# Fitting a helical minibinder to a DUF6878 domain-containing protein

Target, a DUF6878 domain-containing protein (possibly a single domain of it): MQDNEQRESAPLSAPQRIAANRAAIFDALRADGVARAVASYTGSGDNGGPEGVQYELPDGRTLEPIPEVLQYRETCEWSGGTWQMTVTLKDWPLDDAITDVAMELVDEHFGGWENGDGASGEVVFDTADGSVVIEHRAYFTDSDYQEVRL

Starting minibinder, 86 residues: GLTKELVEELTSPERIKADPEVKVLHAEYKKNKGSIIAEFGDSAQGKRLLKAAKMQMYRAAGRVYSKLIRFNQRLIAAYEEQLAAQ

Predicted starting complex, target first:
């Protein structure tokens, strides 16, 4: 008869990993006194991605060095003649952690955002209330019909 | 010394967006995407692998841009310090 220890040691679900990742980011931001972290993105014509992370500190200093945070990450690599995916838990630079969370949220809420006329925006991590807000601007082309009878 | 025109040129968003290292990262992702599709098609595992590959590319590109932004902030600060000393 198998005991219950295997159930109690079961790995985290994807939602649990996402929550842990986000909590670790905010812990790191607060530990260094960061008021806001802002991840920018832009794209059009089927190309696009992040444009970096900026940190706002109340005293105006630059955040250096960039701290590391413990993150669950899904990665893929070519190994053993096939593509393989692993989930790891290890320290990552805060820049990488924030970029990953931000871009996953943008893809989730605005799928296809970089296609056609595209979009730009910012994902704002505010330490005061623990909020994550996407400020998204989607672009579009419109036309105006006119005719002239000659 | 540094000039306003030179600092504005070096720190422009257009120059950052044209970074050749980021272009290489996008090209590598597209190659890997094609290889994953060739192996797994539109299967559930293939979709998970494509998402992971895309996020890996985003993370690497974001690190390049974040480093460039911090360098540009230091360049602007050095220029402003130069002006204050005149």
């Amino acid at each position: 008869m198998q005991d219950n220890e295997q159930r109690e040691s079961a790995p985290l679900s994807a939602p649990q990993r996402i929550a842990a990742n986000r909590a670790a980011i905010f812990d790191a931001l607060r530990a260094d006194g960061v008021a806001r972290a802002v991840a920018s993105y832009t794209g059009s014509g089927d190309n696009g991605g992040p444009e970096g992370v900026q940190y706002e500190l109340p005293d105006g200093r630059t955040l250096e060095p960039i701290p590391e945070v413990l993150q669950y990450r899904e990665t893929c690599e070519w190994s053993g003649g096939t593509w393989q995916m692993t989930v790891t838990l290890k320290d990552w630079p805060l820049d990488d952690a924030i970029t990953d969370v931000a871009m996953e949220l943008v893809d989730e809420h605005f799928g296809g955002w970089e296609n056609g006329d595209g979009a730009s925006g910012e994902v704002v991590f505010d330490t005061a209330d623990g909020s994550v807000v996407i400020e998204h601007r989607a672009y579009f082309t419109d036309s105006d019909y006119q005719e002239v009878r000659l | 010394g540094l000039t306003k025109e030179l600092v504005e040129e070096l720190t422009s968003p257009e120059r950052i967006k044209a970074d050749p290292e980021v272009k290489v990262l996008h090209a590598e992702y597209k190659k890997n995407k094609g290889s994953i599709i060739a192996e797994f098609g539109d299967s559930a595992q293939g979709k998970r692998l494509l998402k992971a590959a895309k996020m890996q590319m985003y993370r690497a590109a974001g690190r390049v841009y974040s480093k460039l932004i911090r360098f540009n902030q230091r360049l602007i600060a050095a220029y402003e310090e130069q002006l204050a000393a005149q």

The target's site includes an acidic helix bearing D95, D96, D100, E104 and D107, with T99 and M103 among them. Nearby lie a glycine-rich stretch, target D46 to Y55, and strands carrying target C76, W83 and M85. Binder helix 1 reaches the glycine-rich stretch and target W83, while helix 2 touches all these regions.

All structures and binding changes here are computed predictions, with no experimental observation behind them. Each step makes one or more swaps in the parent, the best design so far.

## The strands around target C76 and G48

Q: Step 1 swaps A to V at position 52, in helix 2, where alanine rests against target C76 and M85. What does a larger side chain do?

A: It is predicted to be helpful, and V52 joins the parent. Valine keeps those contacts and also reaches target E74 and T75, probably filling space that alanine leaves open. Farther along, binder R70 gains contacts with target V53 and Y55, and binder R74 forms a salt bridge with target E64.

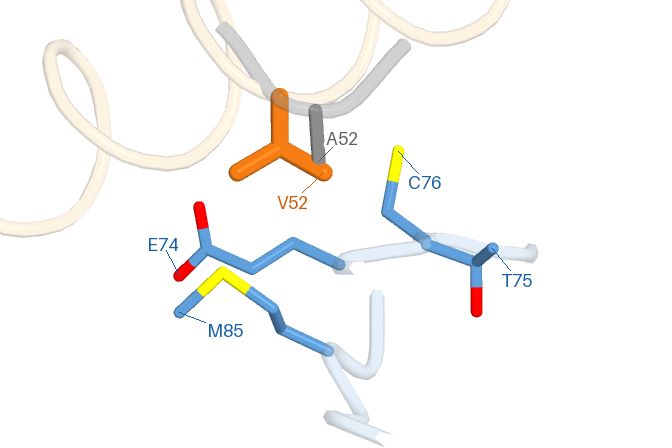
The swap of A to V at position 52, with the old side chain gray, the new one orange, and target E74, T75, C76 and M85 blue. Only one of the repeated predictions is pictured each time, with dashes for its possible hydrogen bonds; a bond that most other predictions lack is treated as absent in the text.

Q: Step 2 swaps S to R at position 35, E to H at 39, F to Y at 40 and D to N at 42. The first three, in helix 1, touch target W83, with binder S35 and E39 hydrogen-bonding to it and E39 also to target T82. Binder D42, in the loop, has no lasting partner. How does the set fare?

A: It is predicted to be harmless, and the parent stays. Binder R35 and H39 lie against target W78, Y40 stays on target W83, and N42 remains free. The new packing may offset the lost hydrogen bonds.

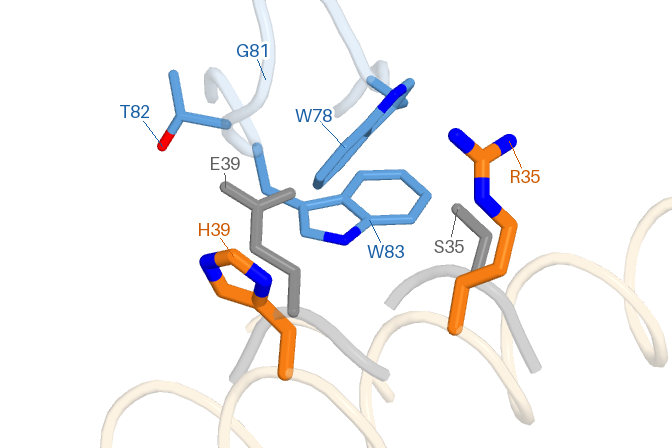
The swaps of E to H at position 39 and S to R at 35, with target W78, T82 and W83.

Q: Step 3 swaps H to W at position 26, in helix 1. Histidine hydrogen-bonds to the backbone of target G48. Does a bigger ring matter?

A: The predicted effect is neutral, so H26 stays. Tryptophan keeps the bond and lies against target N47, G48 and E114. Elsewhere, binder Y58 gains a hydrogen bond while binder K17, K30 and K54 lose polar contacts, so gains and losses may cancel.

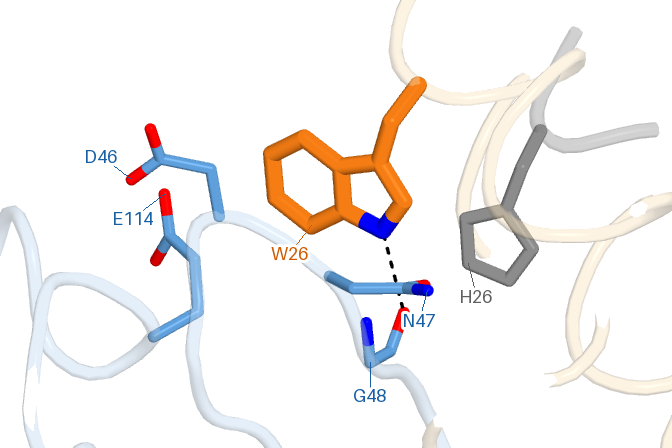
The swap of H to W at position 26, with target D46, N47, G48 and E114.

Q: Step 4 swaps L to V at position 49, in helix 2, where leucine leans on target W83. What follows?

A: Valine is predicted to be harmless, and is not kept. It touches target C76, W83 and M85, suggesting that either nonpolar side chain suits this patch.

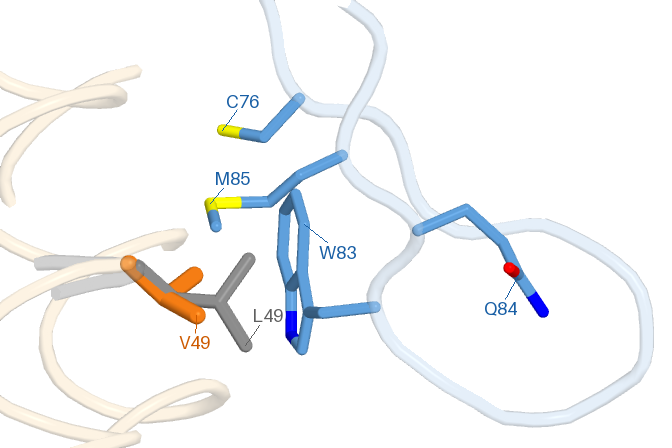
The swap of L to V at position 49, with target C76, W83 and M85.

## The middle of binder helix 2 and its surroundings

Q: Step 5 swaps Y to R at position 58. Tyrosine nestles against target G49, P50 and M103. How does a positive charge do here?

A: The swap is predicted to be harmful and is dropped. Arginine still touches target P50 and M103 and forms salt bridges with target D107 and E114. However, it leaves target G49, and binder K54 loses its own bridge to target D107. The new charge pairs probably cannot replace the fit of a flat ring.

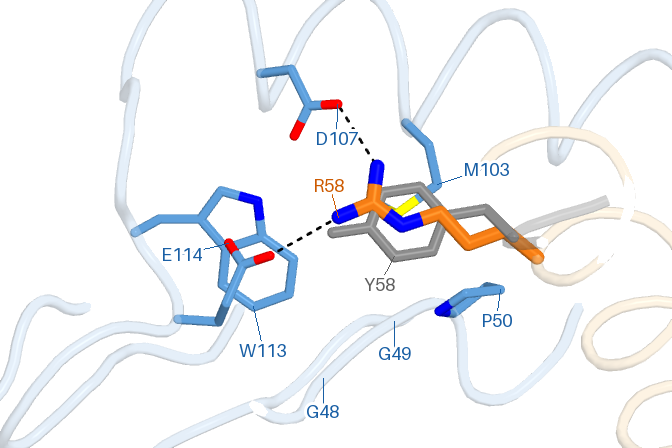
The swap of Y to R at position 58, with target G49, P50, M103, D107 and E114.

Q: Step 6 swaps Q to E at position 56. Glutamine touches target T75 and hydrogen-bonds to the backbone of target C76. What does an acid of similar shape do?

A: Glutamate is predicted to be harmful, so Q56 stays. It keeps those contacts and adds packing with target C76, so its own contacts do not explain the result. A negative charge may be costly near this acidic target, and binder R63 and R70 also lose some packing.

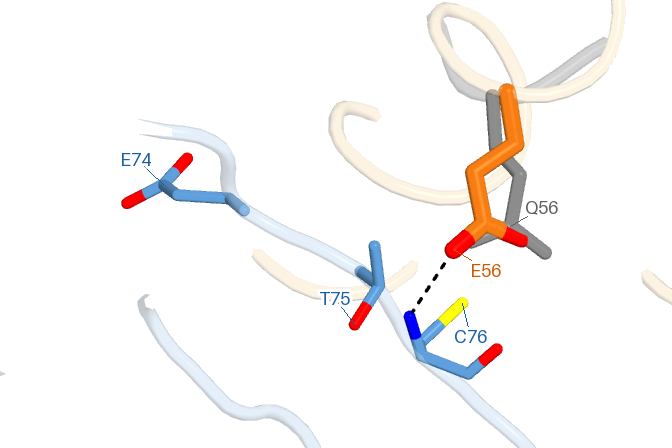
The swap of Q to E at position 56, with target E74, T75 and C76.

Q: Step 7 swaps A to L at position 53, where alanine only grazes target C76. What comes of the added bulk?

A: It is predicted to be harmless, leaving the parent unchanged. Leucine settles against target C76, but the fuller contact apparently adds little.

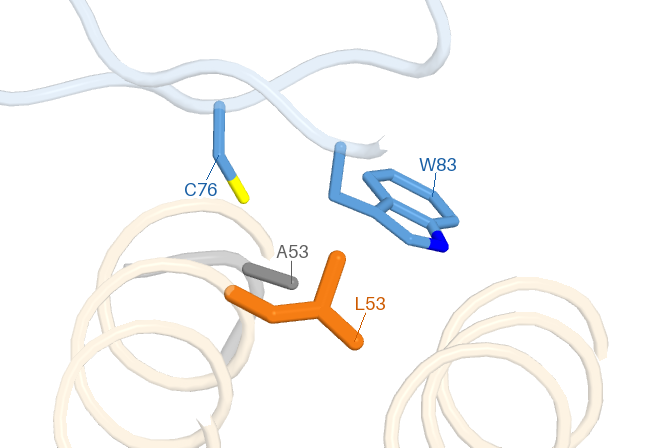
The swap of A to L at position 53, with target C76 and W83.

Q: Step 8 swaps L to I at position 10, H to F at 26, M to Y at 57 and I to V at 69. Binder L10 is off the interface, H26 bonds to the backbone of target G48, M57 brushes that glycine, and I69 rests on target G52. What is the result?

A: Together they are predicted to be harmful, and none is kept. Binder I10 stays free, F26 trades the backbone bond for packing with target D46 and N47, Y57 hydrogen-bonds to target N47, and V69 only skims target E51 and Q54. Binder K30 and S66 also lose hydrogen bonds. These losses may matter, but no single swap can be blamed.

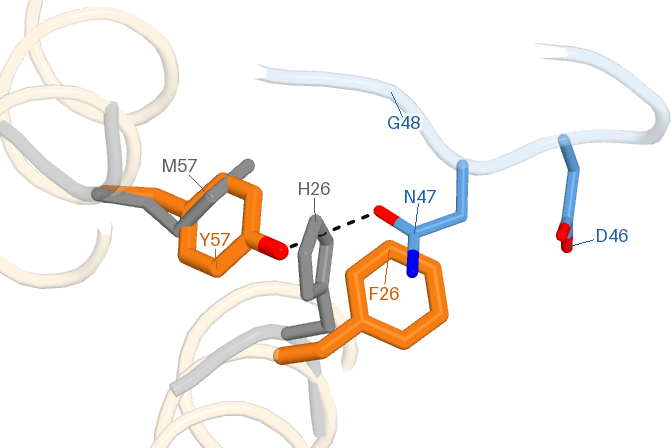
The swaps of H to F at position 26 and M to Y at 57, with target D46, N47 and G48.

Q: Step 9 swaps S to D at position 35, M to Q at 55, R to H at 63 and R to Y at 74. Binder S35 bonds to target W83, M55 lies across target M103, E104 and D107, and the arginines pair with target D96 and E64, respectively. What happens?

A: The predicted effect is neutral, and the parent stands. Binder Q55 hydrogen-bonds to target D100 while touching target M103 and E104, and H63 bonds to target D96. These bonds may balance the losses: binder D35 hardly reaches target W83, Y74 has no stable partner, and E39 loses its hydrogen bonds.

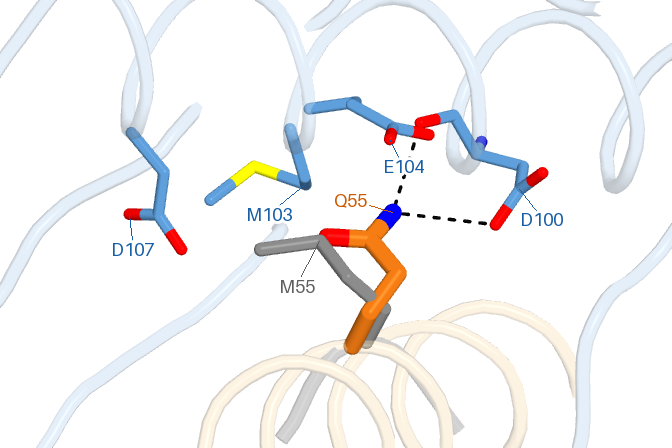
The swap of M to Q at position 55, with target D100, M103, E104 and D107.

Q: Step 10 swaps Y to N at position 58, replacing the ring beside target G49, P50 and M103. How does a small polar residue fare?

A: Asparagine is predicted to be harmful, so Y58 stays. It reaches target P50 and M103 but not G49, and binder M55 loses its packing along the acidic helix. With both a long and a short replacement disfavored, the aromatic ring seems to matter.

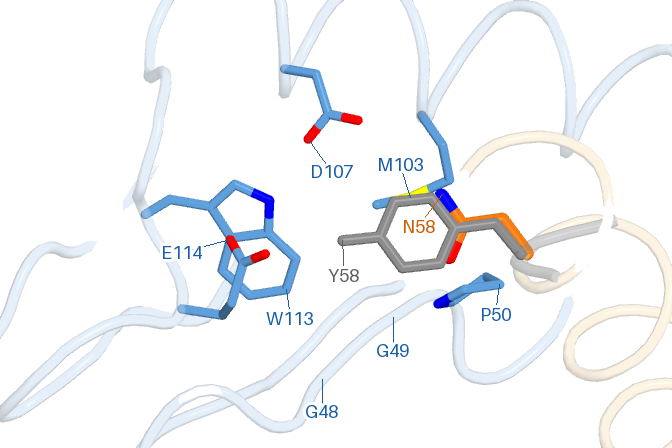
The swap of Y to N at position 58, with target G49, P50, M103 and D107.

## The acidic helix and the glycine-rich stretch

Q: Step 11 swaps S to N at position 66, in helix 2. Serine touches and hydrogen-bonds to target D95. What does an amide change?

A: This swap is predicted to be helpful, and N66 enters the parent. Asparagine stays against target D95 and hydrogen-bonds to target T99 and the backbone of target V53. Its longer side chain can both donate and accept bonds, which probably lets it link helix and strand, outweighing a lost salt bridge between binder K17 and target E51.

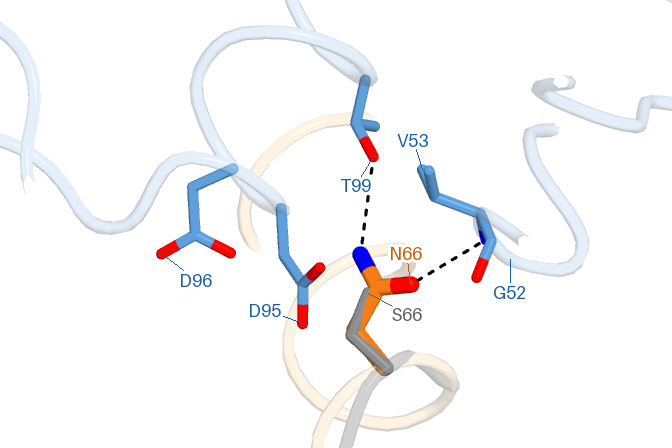
The swap of S to N at position 66, with target V53, D95 and T99.

Q: Step 12 swaps H to W at position 26 in this new parent, where histidine rests on target G48. What does tryptophan do now?

A: Again it is predicted to be harmless and is not kept. It covers target D46, N47 and G48 and bonds to the backbone of that glycine. Broader contact here seems insufficient by itself.

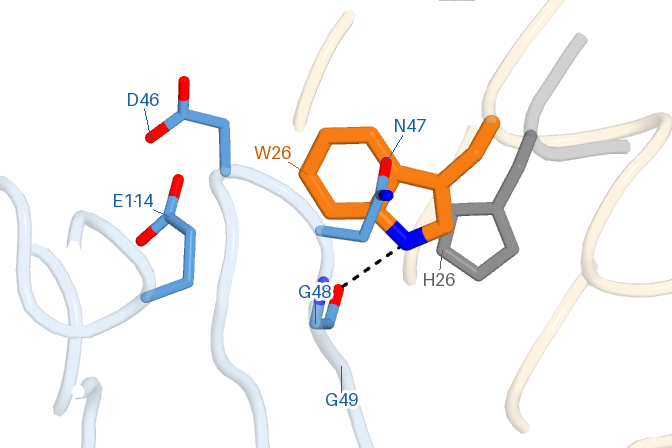
The swap of H to W at position 26, with target D46, N47 and G48.

Q: Step 13 swaps M to Q at position 55 alone. Methionine spans target M103, E104 and D107. Does polarity matter here?

A: Glutamine is predicted to be harmless, and the parent keeps M55. It touches target M103 and E104 but not D107, suggesting that a polar chain of similar length supplies enough packing.

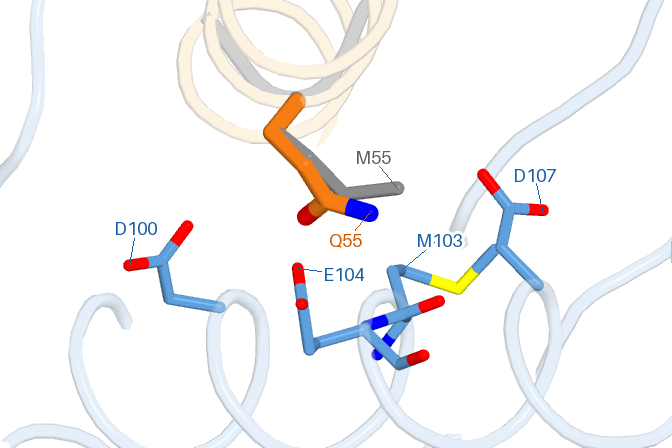
The swap of M to Q at position 55, with target M103, E104 and D107.

Q: Step 14 swaps P to E at position 13, H to F at 26, N to S at 66 and I to V at 69. Binder P13 is off the interface, H26 touches target G48, N66 links target V53 and T99, and I69 meets target G52. How does this set do?

A: It is predicted to be harmful and is discarded. Binder E13 stays free and F26 covers target D46 to G48, but S66 and V69 make only glancing contacts. Binder R70 also loses its bond to target V53. Losing asparagine is a plausible cause, given step 11, though the other swaps may contribute.

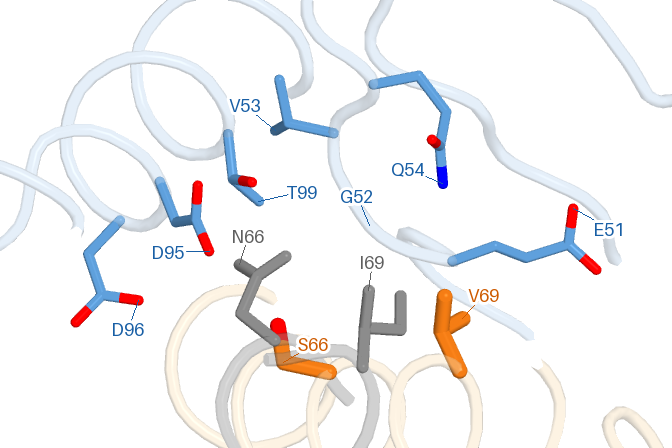
The swaps of N to S at position 66 and I to V at 69, with target G52, V53, D95 and T99.

Q: Step 15 swaps S to I at position 35, G to Y at 62, Y to N at 65 and I to M at 69. Binder S35 bonds to target W83, G62 grazes target P50 and T99, Y65 lies on target E51, and I69 on target G52. What is the effect?

A: The combination is predicted to be very harmful, and the parent stays. Binder Y62 presses against target P50, T99 and M103, and M69 meets target E51, but I35 leaves the target and N65 only brushes target P50. Binder H26, K30 and E39 lose contacts too. A ring replacing glycine might shift the whole binder, although that swap is not isolated.

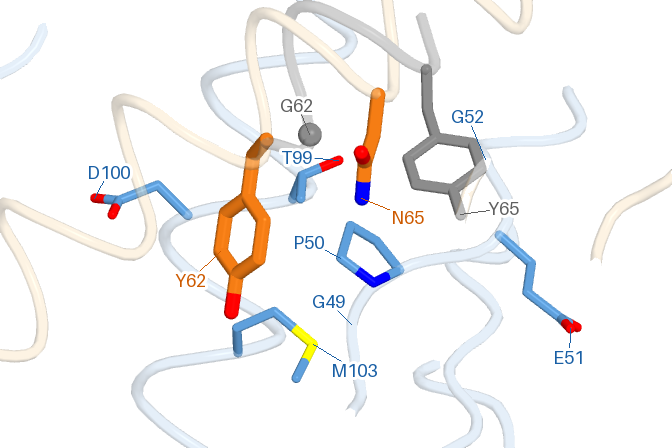
The swaps of G to Y at position 62 and Y to N at 65, with target P50, E51, T99 and M103.

Q: Step 16 swaps P to A at position 20, H to W at 26, M to Y at 57 and I to T at 69. Binder P20 is off the interface, H26 touches target G48, M57 grazes it, and I69 meets target G52. What follows?

A: The set is predicted to be helpful, and all four swaps enter the parent. Binder W26 touches target N47 and bonds to the backbone of target D46, while Y57 bonds to that of target G48. Binder A20 stays free, T69 skims target E51 to Q54, and R15 gains a salt bridge with target E51. The rings may work together on backbone left accessible by the glycines, but the credit belongs to the whole set.

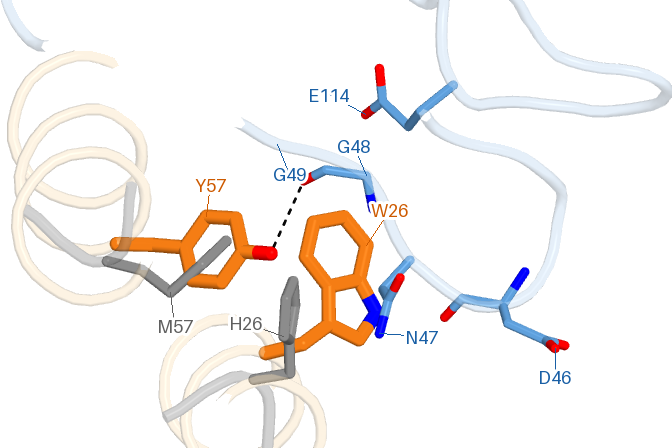
The swaps of H to W at position 26 and M to Y at 57, with target D46, N47 and G48.

Q: Step 17 swaps D to S at position 19, W to F at 26, Y to M at 57 and N to S at 66. Binder D19 is free, W26 and Y57 bond to the backbone of target D46 and G48, and N66 bonds to target V53, D95, D96 and T99. How does the design respond?

A: These swaps are predicted to be very harmful and are dropped. Binder F26 lies against target D46 to G48 and E114, but its ring cannot donate a hydrogen bond, and S19, M57 and S66 have no lasting partners. Removing polar anchors from separate regions probably explains the size of the loss.

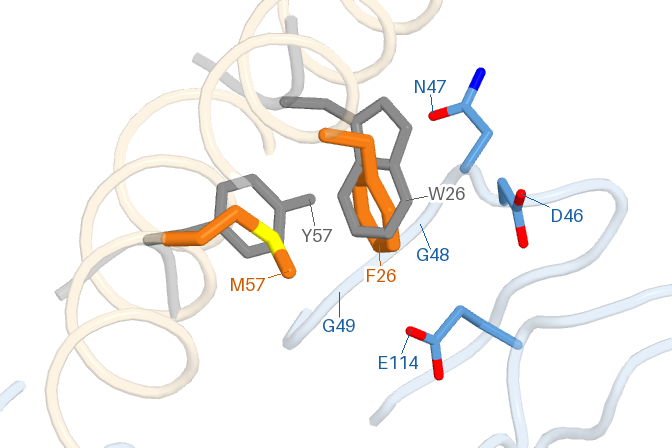
The swaps of W to F at position 26 and Y to M at 57, with target D46, N47, G48 and E114.

## The outer turns of binder helix 2

Q: Step 18 swaps Q to M at position 45, where glutamine has no regular contact with the target. What does a nonpolar chain do?

A: Methionine is predicted to be harmless, and the parent is unchanged. It just grazes target M85, probably too lightly to matter.

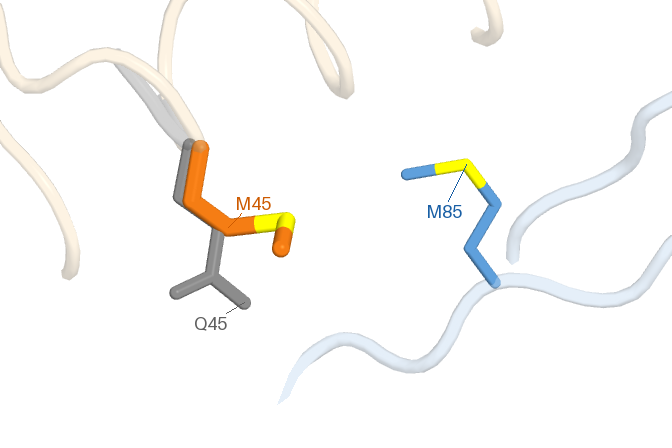
The swap of Q to M at position 45, with target M85.

Q: Step 19 swaps F to L at position 40, K to V at 51, Q to F at 73 and R to H at 74. Binder F40 touches target W83, Q73 touches target T62, and K51 and R74 form salt bridges with target E104 and E64, respectively. What results?

A: The set is predicted to be harmful and is not kept. Binder F73 meets target Q54, but L40 and V51 lose contact and H74 scarcely reaches target E64. The lost salt bridges and ring contact are likely causes, though their shares are unknown.

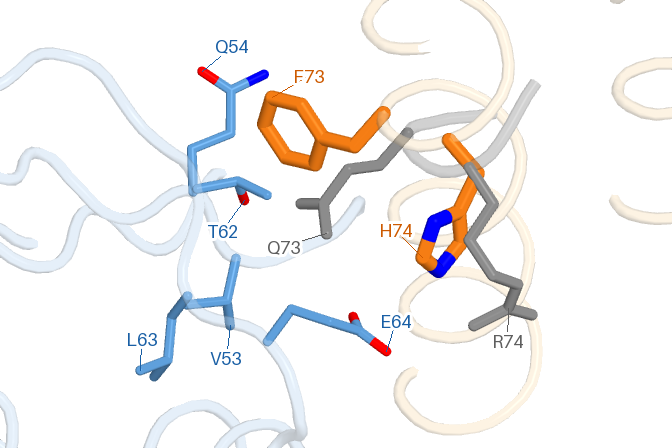
The swaps of Q to F at position 73 and R to H at 74, with target Q54, T62 and E64.

## The whole interface

The best design comes from step 16: GLTKELVEELTSPERIKADAEVKVLWAEYKKNKGSIIAEFGDSAQGKRLLKVAKMQYYRAAGRVYNKLTRFNQRLIAAYEEQLAAQ

It differs from the start at A20, W26, V52, Y57, N66 and T69. It is predicted to be far better than the starting design, and its interface is modelled with confidence.

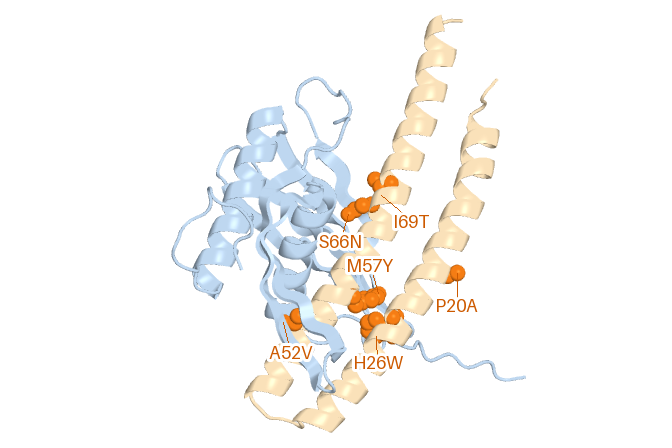
The whole final complex, with the target pale blue, the binder pale orange and the side chains that differ from the start as orange spheres.

The predictions favor a binder anchored through helix 2. The clearest evidence supports valine at 52 against target E74 to C76 and M85, neutral glutamine at 56 on the backbone of target C76, tyrosine at 58 against target P50 and M103, and asparagine at 66 between target V53 and T99. Hydrogen-bonding rings at binder positions 26 and 57 are favored as part of a combination. Binder K51, K54, R59, R63, R70 and R74 complement the target's acids, though none is tested alone.

Binder positions 45, 49, 53 and 55 tolerate the swaps tried, and extra contact alone often brings no predicted gain. The predictions favor avoiding an acid at 56 and the loss of the ring at 58. With less certainty about individual causes, they also disfavor sets that put a bulky residue at 62, pair phenylalanine at 26 with valine at 69, return 66 to serine, or remove the positive charges at both 51 and 74.